The target was a Mycobacterium protein of the nuclear transport factor 2 family.

Target sequence: MYSRDELVAAHDHFMEVSQAAQHGGDWDDYCDLFTEDAVYVEHFLGVSHGREEIKKWFIPAMSAWPQMRYPLRWRTFDEQGGLVVFGVGNDMPDVDGNGPYSVESWTLLEYAGDNQWSREEDIYNPDTMLKMLGRWCEAAGIEFPVPPEPQT

Its site brought together a helix, a turn between strands and a loop near the C-terminus. Facing them was a 75-residue minibinder.

Starting sequence: SKRDEDDEDYIDLLLKMIKKYDPETYDKIEEYIKKHKDYKDVIEIVRDLARKTKRYLVRQAMIRMIFALIRLQRR

Modelled complex:
Amino acid sequence: MYSRDELVAAHDHFMEVSQAAQHGGDWDDYCDLFTEDAVYVEHFLGVSHGREEIKKWFIPAMSAWPQMRYPLRWRTFDEQGGLVVFGVGNDMPDVDGNGPYSVESWTLLEYAGDNQWSREEDIYNPDTMLKMLGRWCEAAGIEFPVPPEPQT
Amino acid sequence: SKRDEDDEDYIDLLLKMIKKYDPETYDKIEEYIKKHKDYKDVIEIVRDLARKTKRYLVRQAMIRMIFALIRLQRR
């Protein structure tokens, strides 16, 4: 159970770290926002258990798409559960003028206090996402990067 | 048509994912596709293989392939 103000401030910080990682290409600080025993559920790609597994999977996964941006579109808070649920774009640059190249995903975060998160769940339609990314790769002249699996 | 090409291109992406992580299942799928032109038969074989596939990402790719094939069948 957390106040609305604390959840908003923690999520603002999460998004600031994410924004810096998106532009800098270094996701280590983002991954350090998860607790040591955090669970990351990517409903298409699989599940990672613990910060170390998250880093080993997430950093290569994000590094495969350095041009992708994740603008915040909406968010909502559950103070009693310590939850944040939000929608972000998954936006690729319009390299050929035939865009937009964008698919929205939904994320649930469970707060653990001290600007840390014990759980993330990512939800989106994988068909729509993979079709968009495939079209983008064709337009950009880039071979489609096959996603890495989470650690076992 | 454009929607058919999108689903055909999508199936090619899904096959690349299957090939990377389970080349034996990929080979079975490709061999069966070469022998059969009926979408119904291909859907049944991919479904049967997916039930036996334990690798999470490979099974996800096969499930998505089945739905893309169903969309193409209905055209």
């Amino acid at each position: 159970m957390y106040s609305r103000d604390e959840l908003v401030a923690a999520h603002d910080h999460f998004m600031e770290v994410s924004q810096a990682a998106q532009h800098g290409g270094d996701w280590d600080d983002y991954c350090d926002l998860f607790t040591e025993d955090a669970v990351y559920v990517e409903h298409f790609l699989g599940v990672s258990h613990g910060r170390e597994e998250i880093k080993k999977w997430f950093i290569p996964a994000m590094s495969a798409w350095p041009q992708m941006r994740y603008p915040l579109r909406w968010r909502t808070f559950d103070e009693q559960g310590g939850l944040v649920v939000f929608g972000v774009g998954n936006d690729m640059p319009d390299v050929d003028g035939n865009g937009p190249y964008s698919v929205e995903s939904w994320t649930l975060l469970e707060y653990a206090g001290d600007n840390q998160w014990s759980r993330e769940e990512d939800i989106y339609n994988p068909d729509t996402m993979l079709k968009m990314l495939g079209r983008w790769c064709e337009a950009a002249g880039i071979e489609f990067p096959v996603p890495p699996e989470p650690q076992t | 048509s454009k929607r058919d090409e999108d689903d055909e291109d999508y199936i090619d992406l899904l096959l690349k994912m299957i090939k990377k992580y389970d080349p034996e299942t990929y080979d079975k799928i490709e061999e069966y596709i070469k022998k059969h032109k009926d979408y119904k038969d291909v859907i049944e074989i991919v479904r049967d293989l997916a039930r036996k596939t334990k690798r999470y990402l490979v099974r996800q790719a096969m499930i998505r392939m089945i739905f893309a094939l169903i969309r193409l069948q209905r055209r």

The binder's first helix lay against the target's helix (Asp127, Leu130, Lys131) and terminal loop (Phe144 to Glu149), while its fourth helix covered the turn around target Phe44. All structures and outcomes here were computed, not measured. Each variant was made from, and compared with, the best design so far, called the parent sequence.

## Positions 13 and 56

The variant with isoleucine in place of Leu13 and leucine in place of Tyr56, modelled with the target, was seemingly a weaker binder. Ile13 still met target Phe144. Tyr56 had hydrogen-bonded to the backbone of target His43 and rested against Phe44, Leu45 and Gly46, whereas Leu56 found no lasting partner. That loss is a plausible cause, though the edits were not separated.

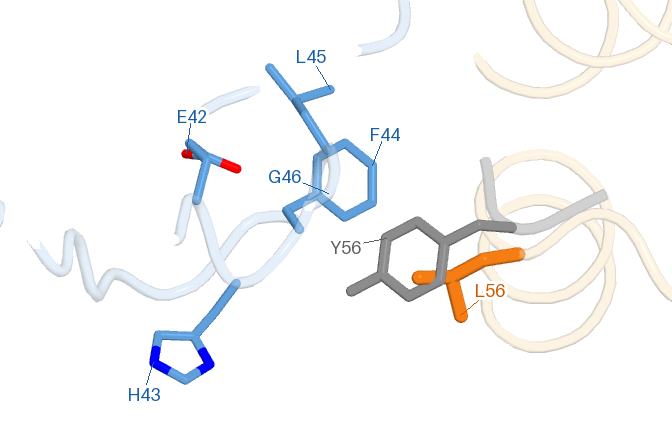
Leucine in place of Tyr56 near target His43 to Gly46, with the old side chain gray, the new one orange and target residues blue. Here and below, any dashes link polar atoms that lie close in one sampled model; the text follows the consensus of the predictions, so the two can differ.

## Positions 10 and 55

With glutamine in place of Tyr10 and histidine in place of Arg55, predicted affinity was severely compromised. Tyr10 had lain against the target helix, and Arg55, in a binder loop, had formed a salt bridge with target Glu149. The variant could not be placed reliably, so its contacts were unknown.

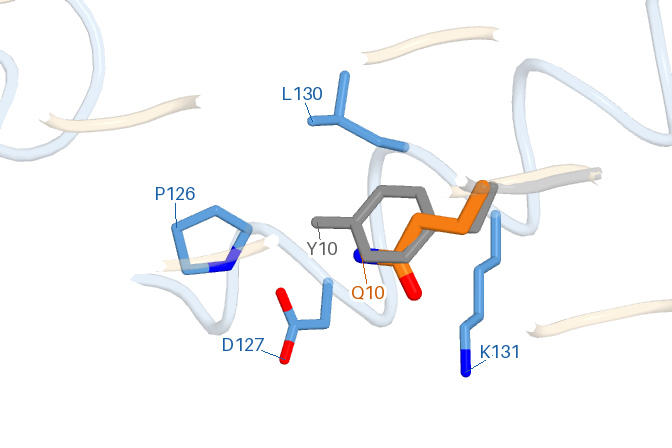
Glutamine in place of Tyr10, overlaid on the parent's pose near target Asp127, Leu130 and Lys131.

## Position 57

Following the edit to isoleucine in place of Leu57, predicted binding was reduced. This fourth-helix residue kept target Phe44 and Glu149, adding a backbone hydrogen bond with the latter, but let go of Leu45. Binder Met17 also lost target Pro147. Isoleucine branches closer to the backbone, which may have fitted poorly among these particular neighbours.

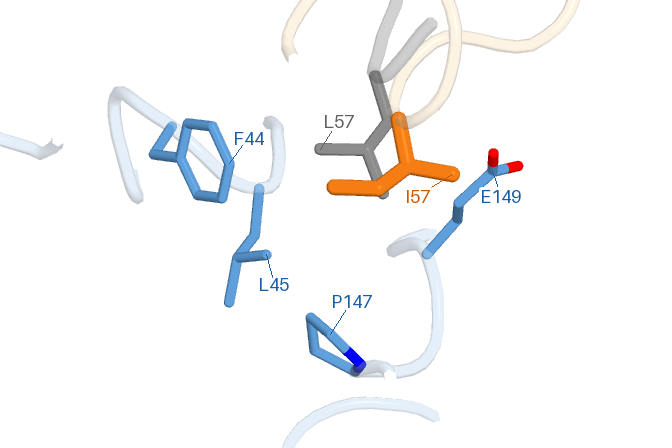
Isoleucine in place of Leu57, beside target Phe44, Leu45, Pro147 and Glu149.

## Positions 7 and 55

For asparagine in place of Asp7 and phenylalanine in place of Arg55, the prediction was that binding went sharply down. No dependable arrangement of the complex emerged. The edits removed the charges behind salt bridges to target Lys131 and Glu149, respectively, and either loss could have mattered.

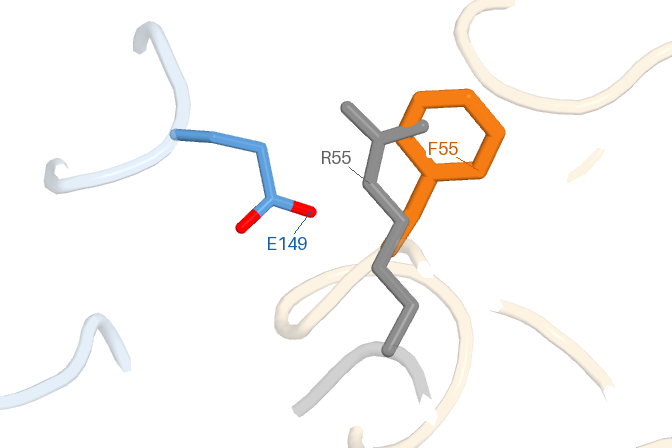
Phenylalanine in place of Arg55, near target Glu149.

## Positions 56 and 57

Modelled with glutamine in place of Tyr56 and isoleucine in place of Leu57, the design appeared to bind more strongly. Gln56 preserved the hydrogen bond to the backbone of target His43 and still touched Leu45. Ile57 met target Leu45, Pro147 and Glu149, while binder Met17 gained target Leu130 and Phe144.

Since Ile57 alone had hurt, glutamine made the difference in this setting, perhaps by keeping the hydrogen bond with less bulk. Both edits entered the parent sequence.

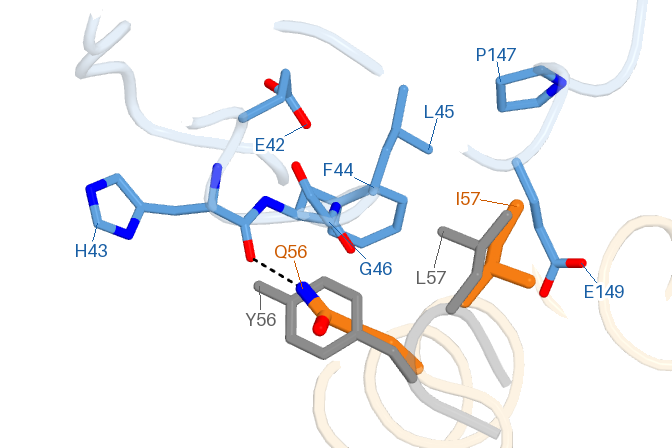
Glutamine in place of Tyr56 and isoleucine in place of Leu57, with target His43, Phe44, Leu45, Pro147 and Glu149.

## Position 71

With lysine in place of Arg71, computed affinity was compromised. Both side chains put a positive charge on the fourth helix near target Lys131, so the local contacts did not explain the result. Farther away, binder Met17 lost target Phe144, and binder Ile57 exchanged target Pro147 for Phe44.

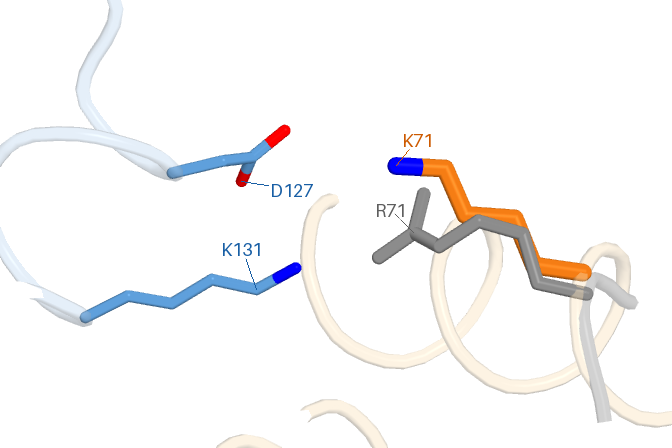
Lysine in place of Arg71, near target Asp127 and Lys131.

## Position 10

After leucine was put in place of Tyr10, predicted binding was enhanced. Leucine gave up the hydrogen bond to target Asp127 but still nestled against Asp127, Leu130 and Lys131, suggesting that nonpolar fit counted for more than the hydroxyl. Among other shifts, binder Tyr21 gained a hydrogen bond to the backbone of target Glu149, and binder Arg64 met target Phe44. Leu10 was carried forward.

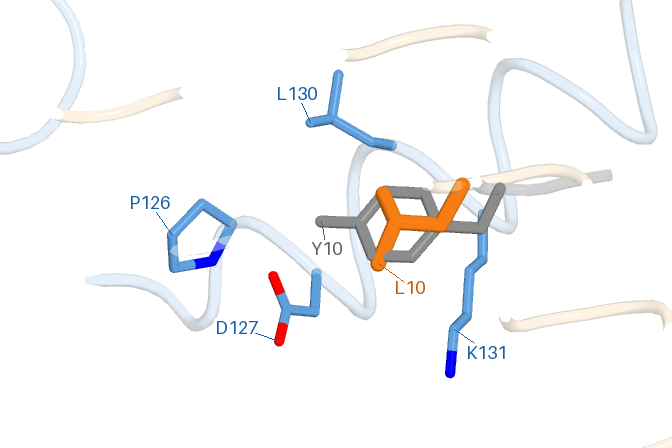
Leucine in place of Tyr10, beside target Asp127, Leu130 and Lys131.

## Position 61

The call for isoleucine in place of Ala61 was that predicted binding went down. Alanine, on the fourth helix, had only grazed target Phe44, and isoleucine made fuller contact. However, binder Gln56 and Tyr21 lost their hydrogen bonds to target His43 and Glu149, and binder Met17 lost target Phe144. The added bulk may have nudged the surfaces out of register.

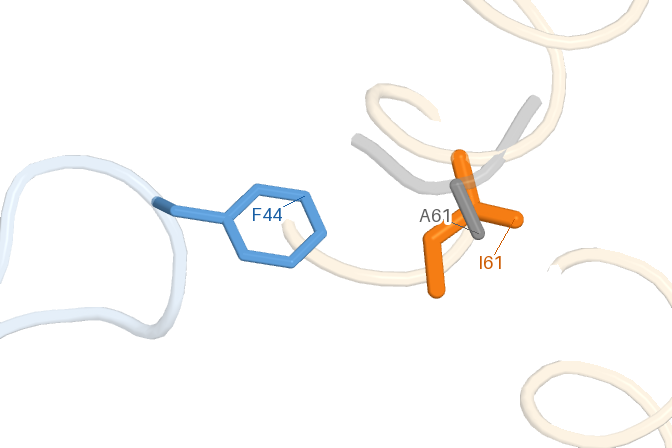
Isoleucine in place of Ala61, next to target Phe44.

## Positions 6 and 56

The variant with leucine in place of Asp6 and lysine in place of Gln56 was, as modelled, a much weaker binder. Leu6 touched target Lys131 as aspartate had. Lys56 only brushed the target's turn, without the His43 hydrogen bond, and binder Met17 slipped off target Leu130 and Phe144. Position 56 looked the likelier cause, though neither edit was isolated.

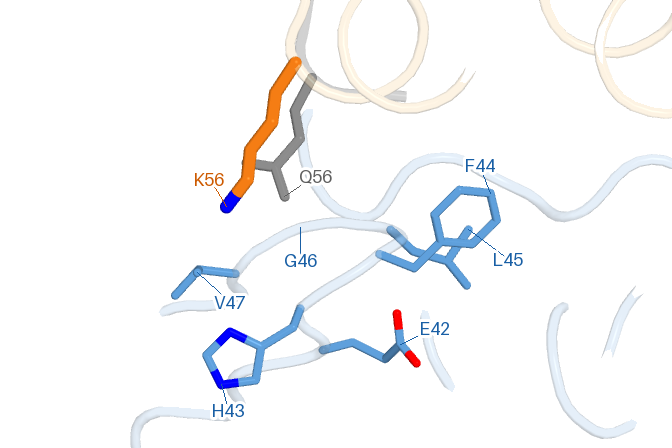
Lysine in place of Gln56, along target Glu42 to Val47.

## Positions 14 and 16

For tyrosine in place of Leu14 and serine in place of Lys16, expected affinity was badly compromised, and the binder's placement became uncertain. Both first-helix residues had been peripheral, Leu14 near target Phe44 and Leu130, and Lys16 near target Val146. Such faint contacts explained little, although crowding by tyrosine or serine's poor helix propensity might have contributed.

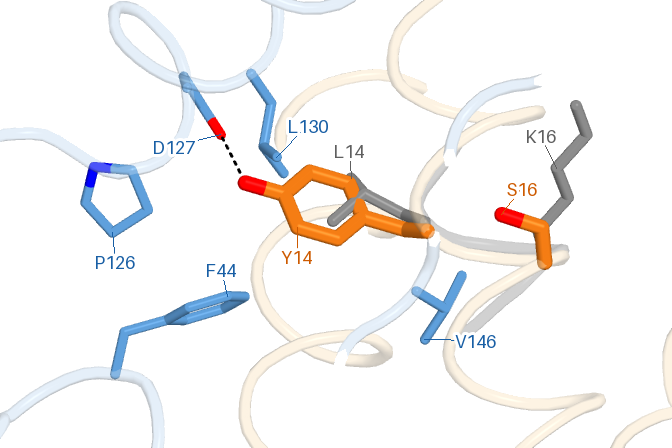
Tyrosine in place of Leu14 and serine in place of Lys16, with target Phe44, Leu130 and Val146.

## Position 71 again

Following the edit to tyrosine in place of Arg71, predicted binding was greatly reduced. In the current parent sequence, Arg71 formed a salt bridge with target Asp127, which neutral tyrosine could not supply, and the variant had no trustworthy docking position. Since lysine had also fallen short, arginine's reach or shape probably mattered alongside its charge.

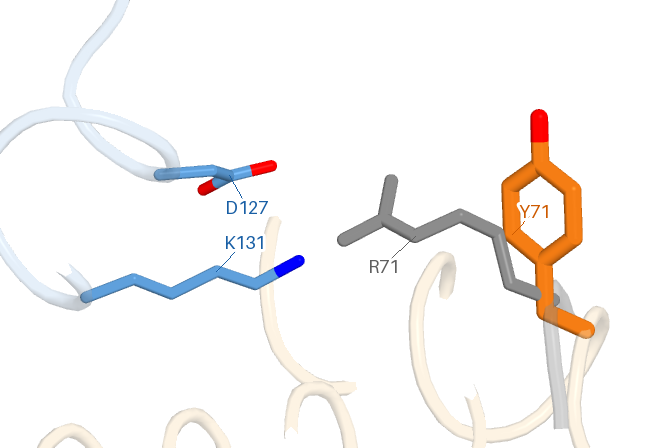
Tyrosine in place of Arg71, near target Asp127 and Lys131.

## Position 10 again

For isoleucine in place of Leu10, the computed verdict was that binding went down. Ile10 kept target Leu130 and Lys131 but lost Asp127. Binder Asp7 also lost its salt bridge, and target Leu130 met binder Leu14 instead of Met17. With size and hydrophobicity alike, shape was the likely difference.

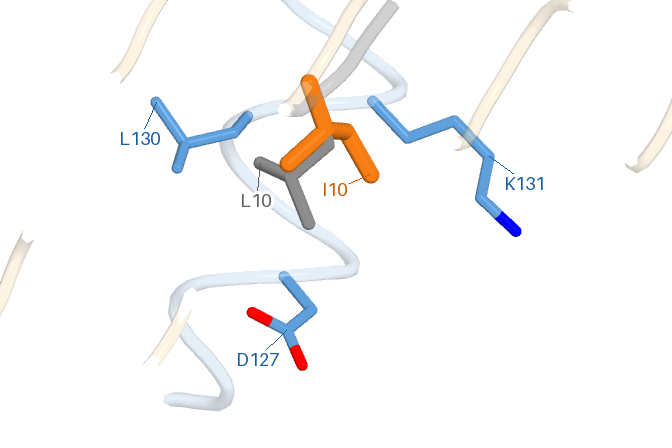
Isoleucine in place of Leu10, beside target Asp127, Leu130 and Lys131.

## Positions 7 and 60

The modelled variant with glutamate in place of Asp7 and methionine in place of Gln60 seemed about the same as a binder. Glu7 retained the salt bridge to target Lys131, and Met60 leaned on target Phe44 as glutamine had. Each apparently did its predecessor's job despite shifts nearby, and neither was carried forward.

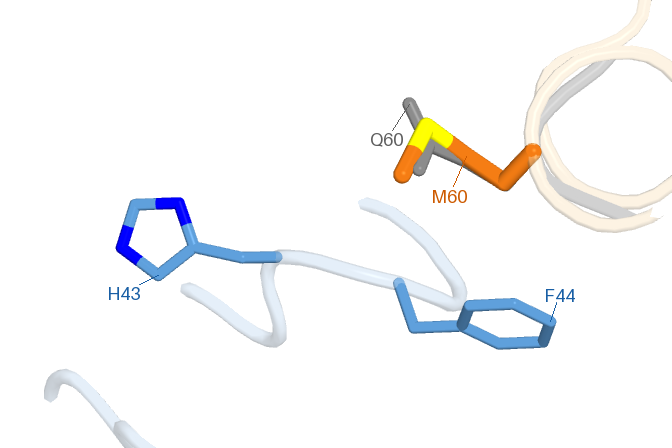
Methionine in place of Gln60, next to target His43 and Phe44.

## Position 13

With phenylalanine in place of Leu13, predicted affinity was heavily compromised. Leu13 had sat against target Leu130 and Phe144. A rigid ring may have been too large for that space, but the complex was too uncertain to show it.

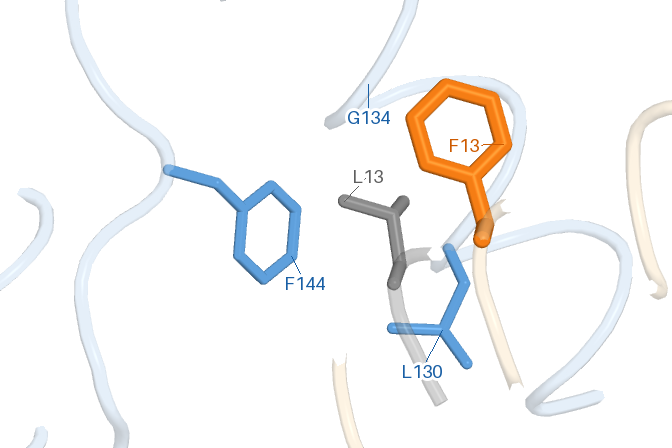
Phenylalanine in place of Leu13, among target Leu130, Gly134 and Phe144.

## Position 9

Once methionine stood in place of Asp9, computed binding was enhanced. Aspartate had held a negative charge near target Glu138. Methionine removed it and lay along target Lys131, Gly134 and Arg135, while binder Asp6 gained a salt bridge with Arg135. Relief of repulsion and a flexible cover over the glycine probably both helped. Met9 joined the parent sequence.

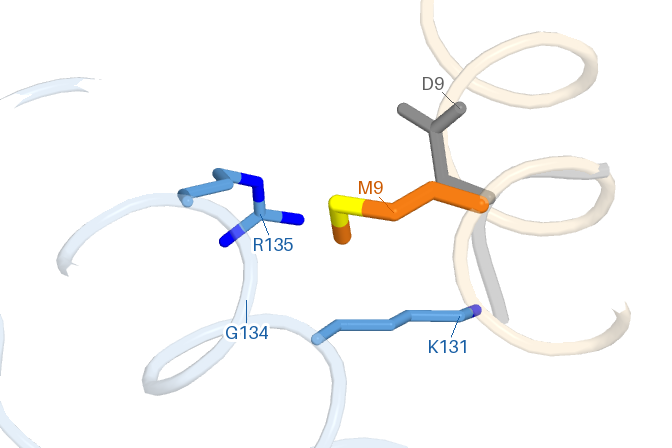
Methionine in place of Asp9, alongside target Lys131, Gly134 and Arg135.

## Positions 13 and 17

The call for tryptophan in place of Leu13 and phenylalanine in place of Met17 was that predicted binding went far down. Phe17 retained all of methionine's partners. Trp13 kept target Phe144 but traded Leu130 for Gly134, while binder Met9 lost target Lys131 and Gly134. Tryptophan may have displaced Met9, though Phe17 could have shared the blame.

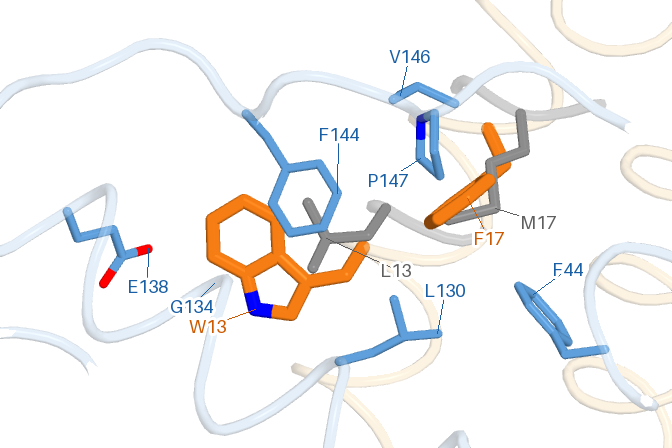
Tryptophan in place of Leu13 and phenylalanine in place of Met17, with target Phe44, Leu130, Gly134 and Phe144.

## Position 69

With alanine in place of Leu69, the modelled design was seemingly a weaker binder. Neither residue consistently touched the target, so the interface offered no explanation. Leucine may have supported the fourth helix within the binder's own fold.

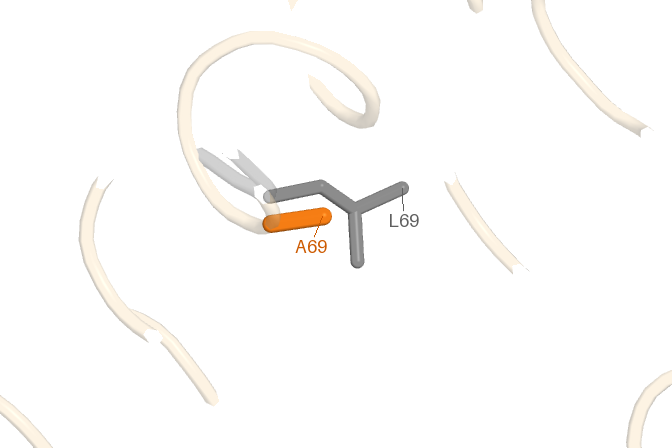
Alanine in place of Leu69, with no target residue near enough to draw.

## Position 20

For leucine in place of Lys20, expected affinity was severely compromised. Leu20, on the first helix, kept target Val146 and added Pro147. However, binder Met17 lost target Phe144 and Pro147, and binder Ile57 lost target Glu149. The new contact seemed to come at the expense of the wider fit to the terminal loop.

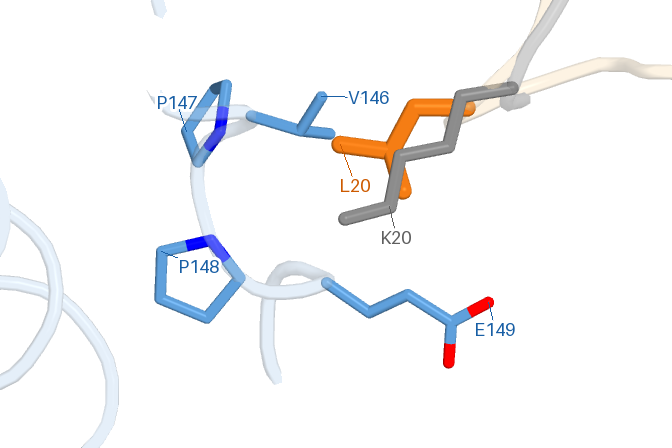
Leucine in place of Lys20, beside target Val146 to Glu149.

## What the target wants

The best design carried Met9, Leu10, Gln56 and Ile57. It was predicted to bind far better than the starting design, with a confidently modelled interface.

Final sequence: SKRDEDDEMLIDLLLKMIKKYDPETYDKIEEYIKKHKDYKDVIEIVRDLARKTKRQIVRQAMIRMIFALIRLQRR

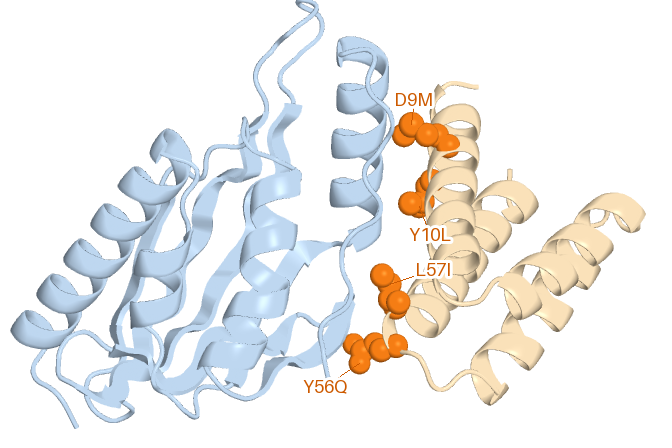
The final complex, with the target pale blue, the binder pale orange and side chains that differ from the start as orange spheres.

The predictions favored an aliphatic stripe on the binder's first helix. Met9 and Leu10 covered the target helix, Leu13 met target Leu130 and Phe144, and Met17 reached the helix, turn and terminal loop together. Binder Lys20 and Tyr21 bordered that loop. On the fourth helix, the preference was for a neutral hydrogen-bonding glutamine at 56, facing the backbone of target His43 and accompanied by Ile57. Binder Gln60 and Arg64 rested on target Phe44.

Around this core, the favored design had complementary charges: binder acids at 6 and 7 for target Arg135 and Lys131, binder Arg55 for target Glu149, and binder Arg64 and Arg71 for target Asp127.

In the binder, the predictions disfavored aspartate at 9, isoleucine at 10 or 61, aromatic bulk at 13, leucine at 20, alanine at 69, and lysine or tyrosine at 71. Paired edits also cautioned, less directly, against losing Arg55 or the hydrogen bond at 56. An extra local contact tended to help only when the rest of the interface stayed seated.